# An antibody Fv against a Sphingomonas DUF3060 domain-containing protein

Target sequence: MRDVRKLTLMILAPIAAGWAIPAQAQTEFSGAGETSEIHCDGGSVQVEGADNTLVIHGPCKSLSVAGASNRITIALDAQSAIRVEGADNEIRWSAPGKARPKLSVTGAGNRVSRQP

Starting Fv: VH: QVQLQHSGGGLEQPGGSLRISCAASGFTVSDYAMSWVRQAPGKGLQWVSTINSNGDRIHYADSVRGRFTVSRDTSKNMVYLQMNSLRVEDTALYYCVKEQGRDRFWGQGTLVTVSS VL: DIQMTQSPATLSVSPGETVTLSCRASQSVSRNLAWYRHKAGQAPMILVSGASTRASGAPARFSGSGYGTEFTLTITSLQSEDFAVYYCLQYFSSLDTFGQGTKVEVK

Predicted structure:
């Protein structure tokens, strides 16, 4: 896994002696023509750049893509979202049962479809 | 300990051909997108070509499309730029660039001069 | 192709001044924008990526901002090594594109 940064967000729990709220993992990927496998471990993934080929192992809460011509396969949580800014991106997603992600897709030629 | 060693620059006549090379150490060229960027005398930086890590997506600037070919020899960890039908306008310092996420790692460059 | 237009073409300024450089994209590049400083005889040095994230090793006097089509690089208190050419680079599309450069020179 090259050039992947995992950000851990911490949320402070009210009223707990010495306890911290578990942080949601957020994985940031930035690449130019790279191929990678990512594990989101229940968190979210942010992708930027162009011509990347990614397999994202889930379950993932969200995917955000900013760029062009990325090919992404992602396994989503039952309640999930996909955001795309760009052109010619191809995103193939899976989710439990009949669940579908909320979609926000901006730009031309983007394809977001369920994996068979 | 990324190093990019250039070779093959020199003087050519218009209409001639030249192959320039980039020997990589500290990483495997097939793990990253590799680019050629040039700077003509007194001019700014111009992206020339990119080959992605898989080698299946190759992009060229319009000014060189059909005349230049980027390629790799992964057994020797080398990147090449074959320059055909050279023009005076191709005179520049040519850089080999490793692309890793938001980072770009540059070699020293090799000078190509095209003149009668 | 995404065209990147920098302004001004040249700045003549004194050490210690604060300057702002501009970069405009012909279409949205989201935050996928980097700034480089290029001094003669050296490889270009990345200063900012992601529009506003200062690169590791870049001096704190450099800061970037912008989203979409309009971006700026601010250099506070110019140092002697800052007299150089500055480029923006979009990495949003499959065809990376540099701006034409802004030359910052001593007055």

The site on this DUF3060 protein was a patch of strands and loops. Small residues such as Ala32, Gly33, Ala66 and Gly67 lay among acidic Glu34, Glu48, Asp51 and Glu85 and basic Arg5 and Arg71. Binder residues are marked VH or VL, unmarked residues are the target's, and numbering is sequential along each chain.

All structures and binding effects described here were computed, not measured. Each mutant was made from, and compared with, the working design, the best one up to that point.

## Polar contacts of CDR-H2, CDR-H3 and CDR-L3

The first mutant combined VH Asp56Tyr and VH Arg102Tyr. The aspartate had formed a salt bridge with Arg71, and the arginine had paired with Glu48 while lying against Ser30, near Arg5. Predicted affinity decreased sharply, and no reliable complex emerged. Losing the charge pairs was a likely cause, though the edits could not be judged separately.

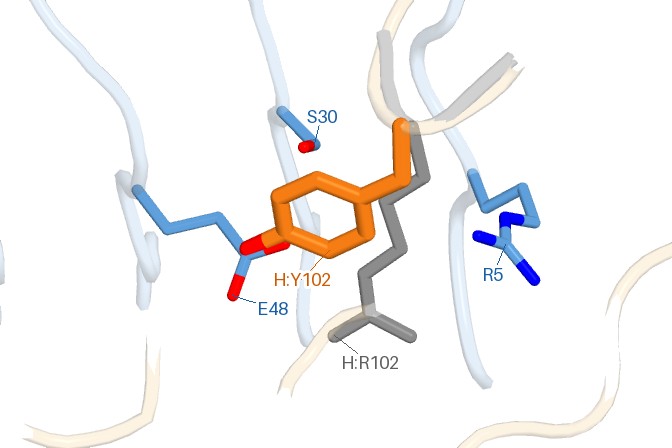
VH Arg102Tyr beside Arg5, Ser30 and Glu48, with the old side chain in gray, the new one in orange and target residues in blue. The close-ups each come from a single predicted structure, whose polar contacts are dashed; some don't hold up in repeat predictions, and the text doesn't count them.

VL Tyr91Ser replaced a residue that lay against Glu48 and hydrogen-bonded to it. The mutant was predicted to bind far worse and could not be placed with confidence. Serine kept a hydroxyl, but probably on too short a side chain to reach the glutamate.

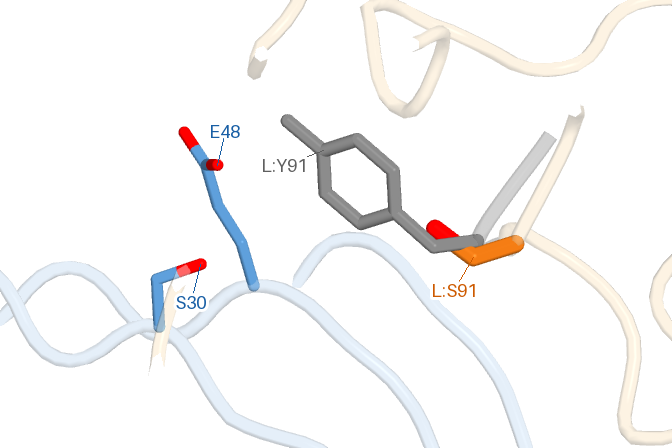
VL Tyr91Ser with Ser30 and Glu48.

VH Ser53Glu came with VH Gly101Ser. The serine had hydrogen-bonded to the Gly33 backbone, and the glycine's backbone to Glu34. The pair was far inferior by the score, with no dependable pose. Either larger side chain may have obstructed this close backbone approach.

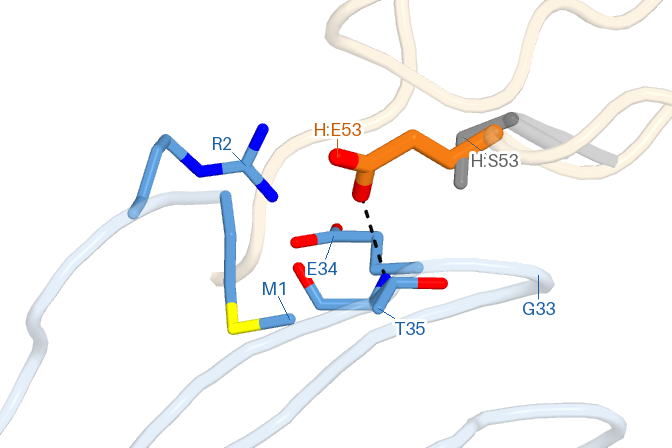
VH Ser53Glu near Arg2, Gly33, Glu34 and Thr35.

## The VL loops at Asp51 and Glu48

VL Ser94Leu exchanged a serine that hydrogen-bonded to Asp51 and Ser69. Predicted affinity increased, and the mutant became the working design. The leucine rested against Ala32, Ala50 and Asp51, suggesting that covering these small nonpolar residues was worth more than the serine's bonds.

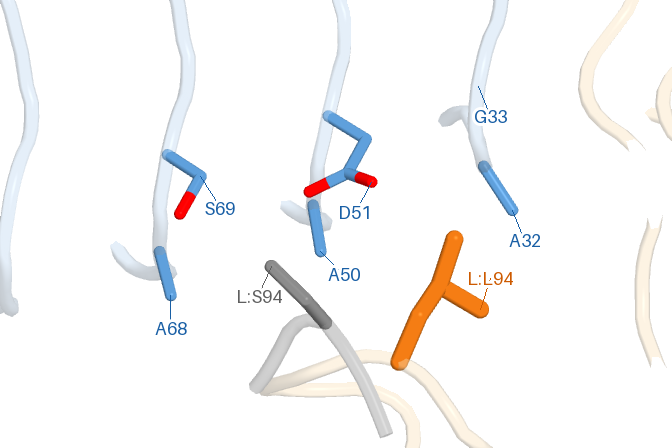
VL Ser94Leu among Ala32, Ala50, Asp51 and Ser69.

VL Asn32Leu altered a residue hydrogen-bonded to the Ala66 backbone. This gave a predicted gain and was carried forward. The leucine lay against Ala66 and Glu48, whose methylene groups can offer a nonpolar surface. Across the interface, VH Ser53 moved its bonds from Gly33 to Glu34 and VH Asn52 bonded to the Gly33 backbone, so local packing may not have been the whole explanation.

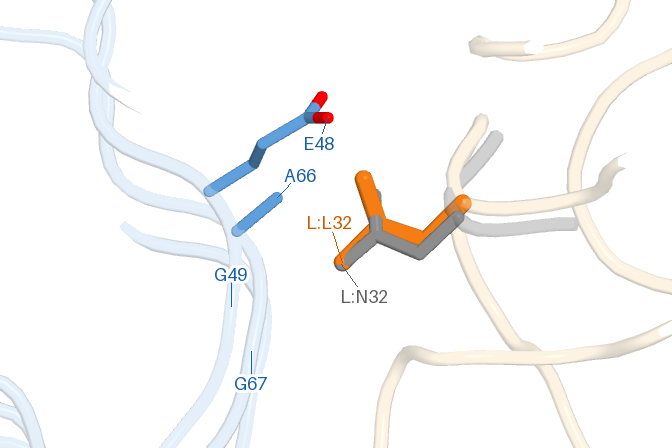
VL Asn32Leu with Glu48, Gly49, Ala66 and Gly67.

## Around Gly33, Asp51 and Glu48

VH Asn54Thr and VH Arg102Val were tested together. The asparagine only grazed Thr35 by then, while the arginine still paired with Glu48. A large predicted loss followed, without a trustworthy pose. Removal of the salt bridge was a plausible cause, but VH Arg102 was never changed alone.

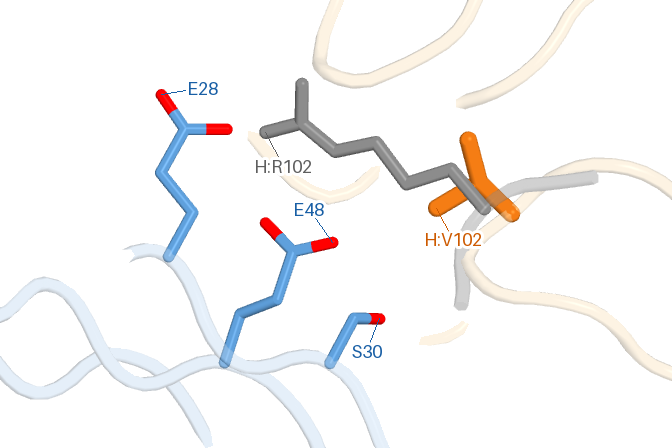
VH Arg102Val with Glu28, Ser30 and Glu48.

Another mutant joined VH Arg57Gln to VH Gly101Leu. The arginine had lain against Gly33 and formed a salt bridge with Asp51, close to Arg71, and the glycine had brushed Asp3 and Ser30. The combination was predicted to impair binding severely, and its placement was uncertain. Lost charge, added bulk or both could have been responsible.

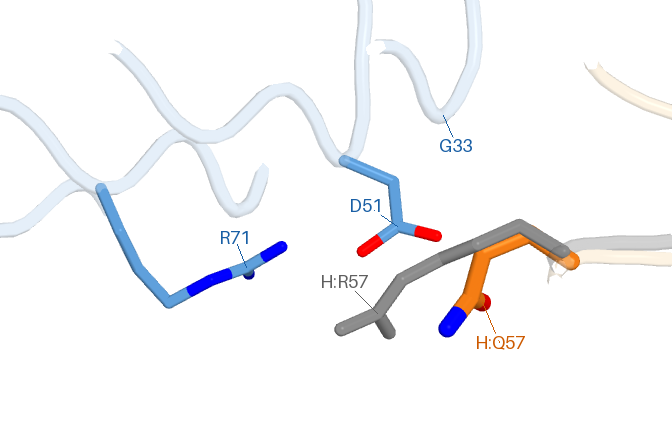
VH Arg57Gln with Gly33, Asp51 and Arg71.

VH Asn52Lys replaced a residue that sat against Gly33 and hydrogen-bonded to its backbone. It was predicted to bind worse. The lysine touched Asp51 without forming a salt bridge, and VH Ser53 lost its bonds to Glu34. The shorter amide apparently suited the Gly33 loop better.

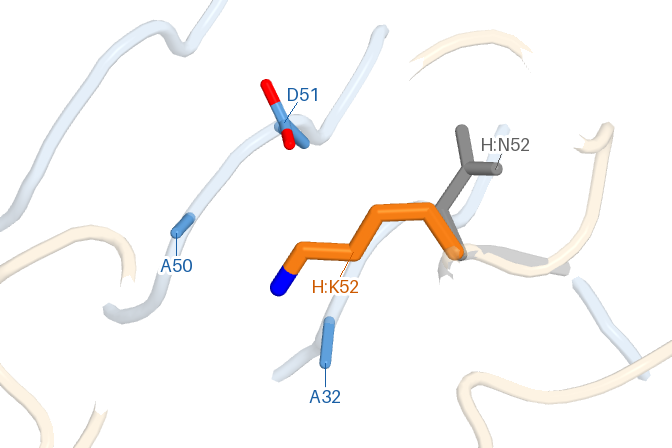
VH Asn52Lys with Ala32, Ala50 and Asp51.

VL Tyr91Phe removed just the hydroxyl from the ring that contacted and hydrogen-bonded to Glu48. Predicted affinity decreased steeply. The phenylalanine made only glancing contact with Ser30, Glu48, Gly49 and Ala50. Taken with the serine mutant, this suggested that the position needed both the hydroxyl and the ring that held it out toward Glu48.

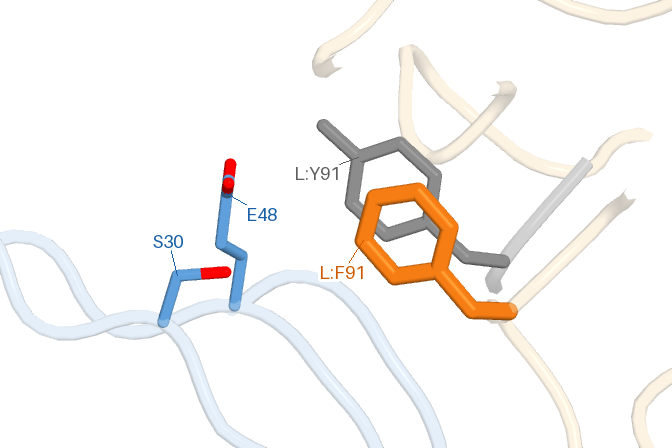
VL Tyr91Phe with Ser30 and Glu48.

VH Arg57Tyr changed, by itself, the arginine that touched Gly33 and paired with Asp51. The result was a large predicted loss. Tyrosine kept the Gly33 contact but not the one with Asp51. The salt bridge seemed to outweigh any repulsion between VH Arg57 and Arg71.

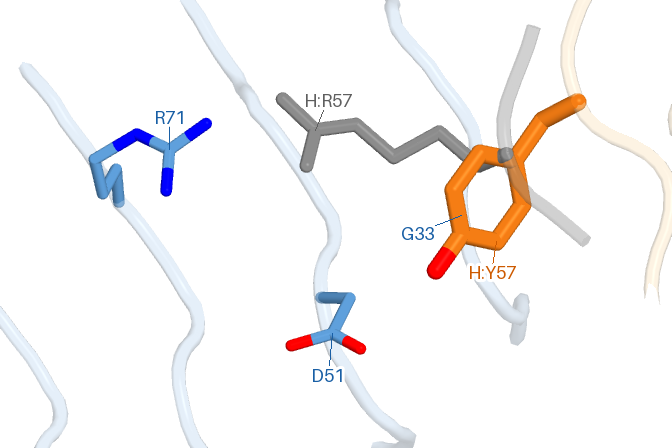
VH Arg57Tyr with Gly33, Asp51 and Arg71.

VH Asn52Lys was then combined with VL Tyr91Gly, changing the residues bonded to Gly33 and Glu48, respectively. This mutant was far inferior by the score and yielded no credible complex. The lysine had already been unfavorable alone, and glycine offered neither ring nor hydroxyl, so both probably contributed.

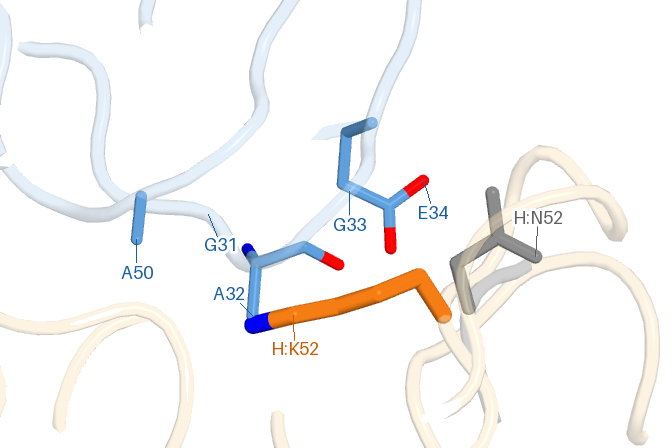
VH Asn52Lys near Ala32, Gly33, Glu34 and Ala50.

## The Glu85 strand and the Asp51 loop

VL Phe92Asn replaced a ring spread over Gly67, Glu85 and Gly86. The edit was predicted to impair binding. Asparagine touched only Gly67, and although VL Arg31 gained a salt bridge with Glu85, VL Ser30 lost its bond to that residue and VH His59 its bond to Asp51. Glycines leave a strand's surface open, which probably favored a broad, flat ring.

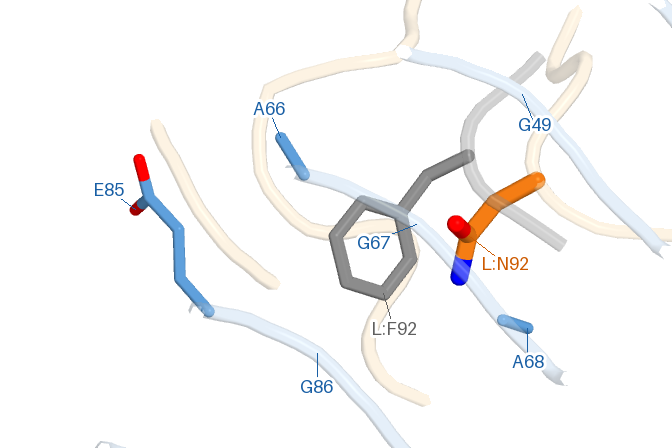
VL Phe92Asn over Gly67, Ala68, Glu85 and Gly86.

VH Arg57Pro put proline in place of the arginine that met Gly33 and Asp51. It was predicted to bind much worse. Proline made no lasting target contact, and the bonds from VH Ser53 to Glu34 and VH His59 to Asp51 disappeared, though VH Asn54 bonded to Thr35. Like glutamine and tyrosine, it lacked the positive charge, and it may also have distorted the loop.

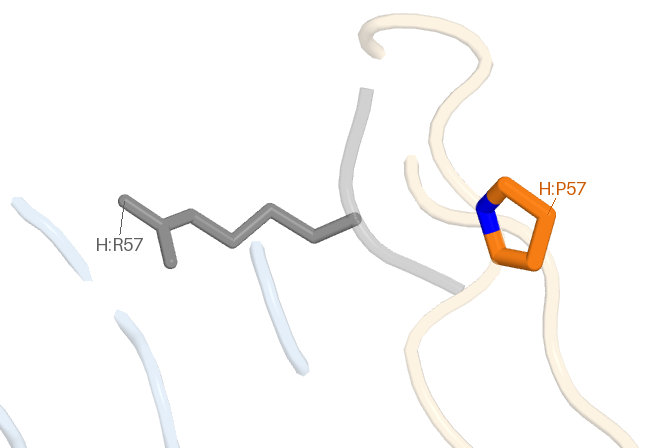
Close-up of VH Arg57Pro.

## CDR-L1 and the VH side of the site

VL Ser30Asn was paired with the reversion VL Leu32Asn. The serine had hydrogen-bonded to Glu85, and the leucine had covered Glu48 and Ala66. Predicted affinity decreased. VL Asn30 kept the Glu85 bond and touched Ala66, VL Asn32 regained its bond to the Ala66 backbone, and VH Ser53 returned to Gly33. Given the earlier single edit, losing the leucine was the likelier cause.

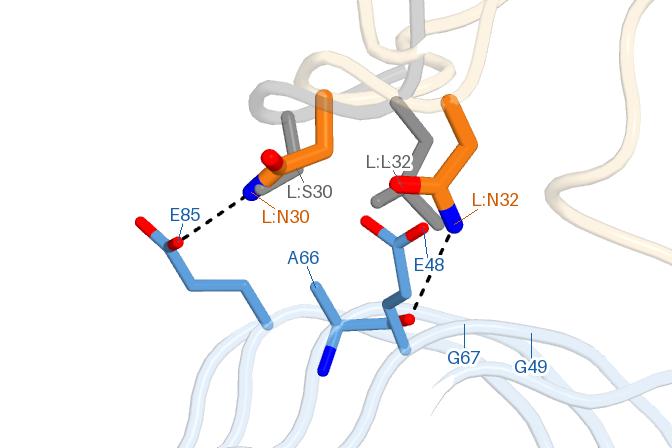
VL Ser30Asn and VL Leu32Asn with Glu48, Ala66 and Glu85.

VH Asp103Pro changed a residue that formed a salt bridge with Arg5 in the working design. The predicted loss was large. Proline had no stable contact with the target, and neighboring VH Arg102 lost its salt bridge with Glu48. Contacts from VL Tyr91 to Glu48 and VH His59 to Asp51 also went, suggesting a disturbance that spread beyond the missing charge.

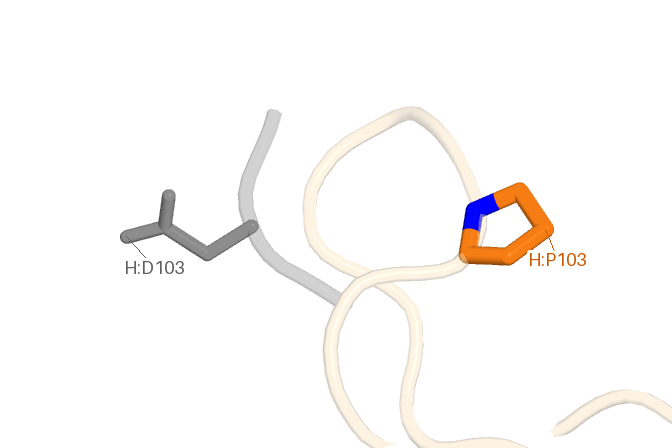
Close-up of VH Asp103Pro.

VH Gly101Ser, now on its own, added a small side chain where glycine skimmed Asp3 and Ser30. The mutant was predicted to bind far worse, and no convincing pose was found. Such light contacts did not explain this. CDR-H3 may have needed glycine's backbone freedom or small size, which would also fit the earlier mutants with serine or leucine here.

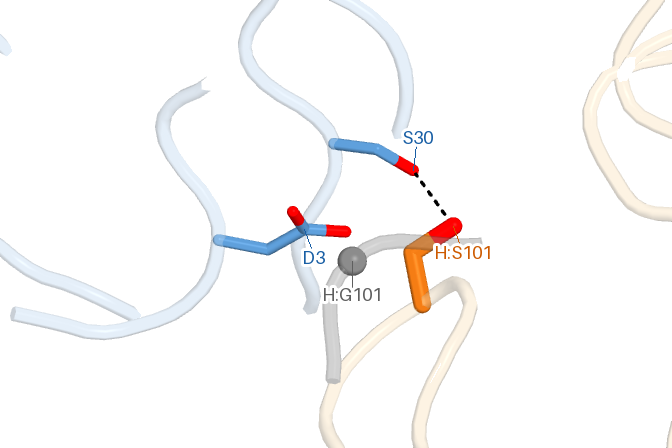
VH Gly101Ser with Asp3 and Ser30.

VH Ser53Leu replaced a serine that bonded to Glu34 through both backbone and side chain. It was far inferior by the score, and its binding mode was unresolved. As with glutamate earlier, a larger side chain may not have fitted this close to the target.

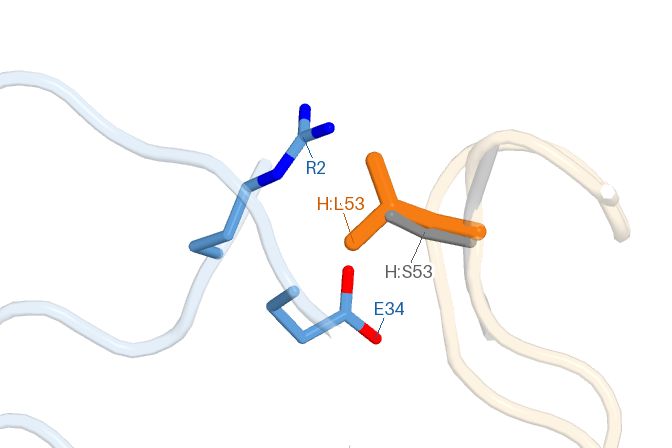
VH Ser53Leu with Arg2 and Glu34.

VH Glu99Leu and VL Leu95Pro changed residues that had no persistent target contact in the working design. Together they were predicted to improve binding, and both were kept. VH Leu99 settled against Ala32, while VL Pro95 made no steady contact. VH Ser53 shifted back to Gly33, and the VH Asp31 backbone bonded to Arg2. Nonpolar cover for Ala32 or a stiffer CDR-L3 could have helped, but neither edit was isolated.

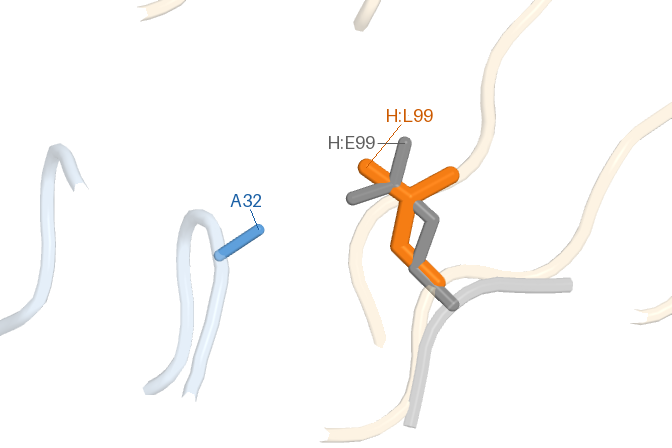
VH Glu99Leu with Ala32.

## The resulting design

The best design carried VL Ser94Leu, VL Asn32Leu, VH Glu99Leu and VL Leu95Pro. It was predicted to bind far better than the starting Fv, with a confidently modelled interface.

Final Fv: VH: QVQLQHSGGGLEQPGGSLRISCAASGFTVSDYAMSWVRQAPGKGLQWVSTINSNGDRIHYADSVRGRFTVSRDTSKNMVYLQMNSLRVEDTALYYCVKLQGRDRFWGQGTLVTVSS VL: DIQMTQSPATLSVSPGETVTLSCRASQSVSRLLAWYRHKAGQAPMILVSGASTRASGAPARFSGSGYGTEFTLTITSLQSEDFAVYYCLQYFSLPDTFGQGTKVEVK

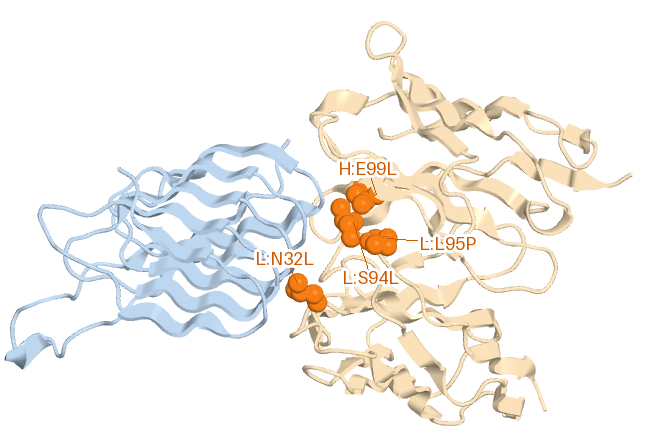
The final complex, with the target in pale blue, the binder in pale orange and side chains that differ from the start as orange spheres.

## What the target wants from a binder

The predictions favored nonpolar side chains over the target's alanines and glycines: leucine at VL 32 and VL 94, and phenylalanine at VL 92. Leucine at VH 99 was supported only together with proline at VL 95.

Charged target residues favored specific partners. The clearest was VH Arg57 for Asp51. VH Arg102 for Glu48 and VH Asp56 for Arg71 also persisted, though they were changed only in double mutants. VL Tyr91 and VH Asp103 tolerated none of the replacements tried, even though neither was among the final model's main contacts, where VL Arg31 also paired with Glu48.

Along Gly33 and Glu34, the predictions favored compact residues: VH Asn52, VH Ser53 and VH Gly101. They argued against adding bulk there, removing salt bridges, dropping the VL Tyr91 hydroxyl, or placing proline at VH 57 or VH 103.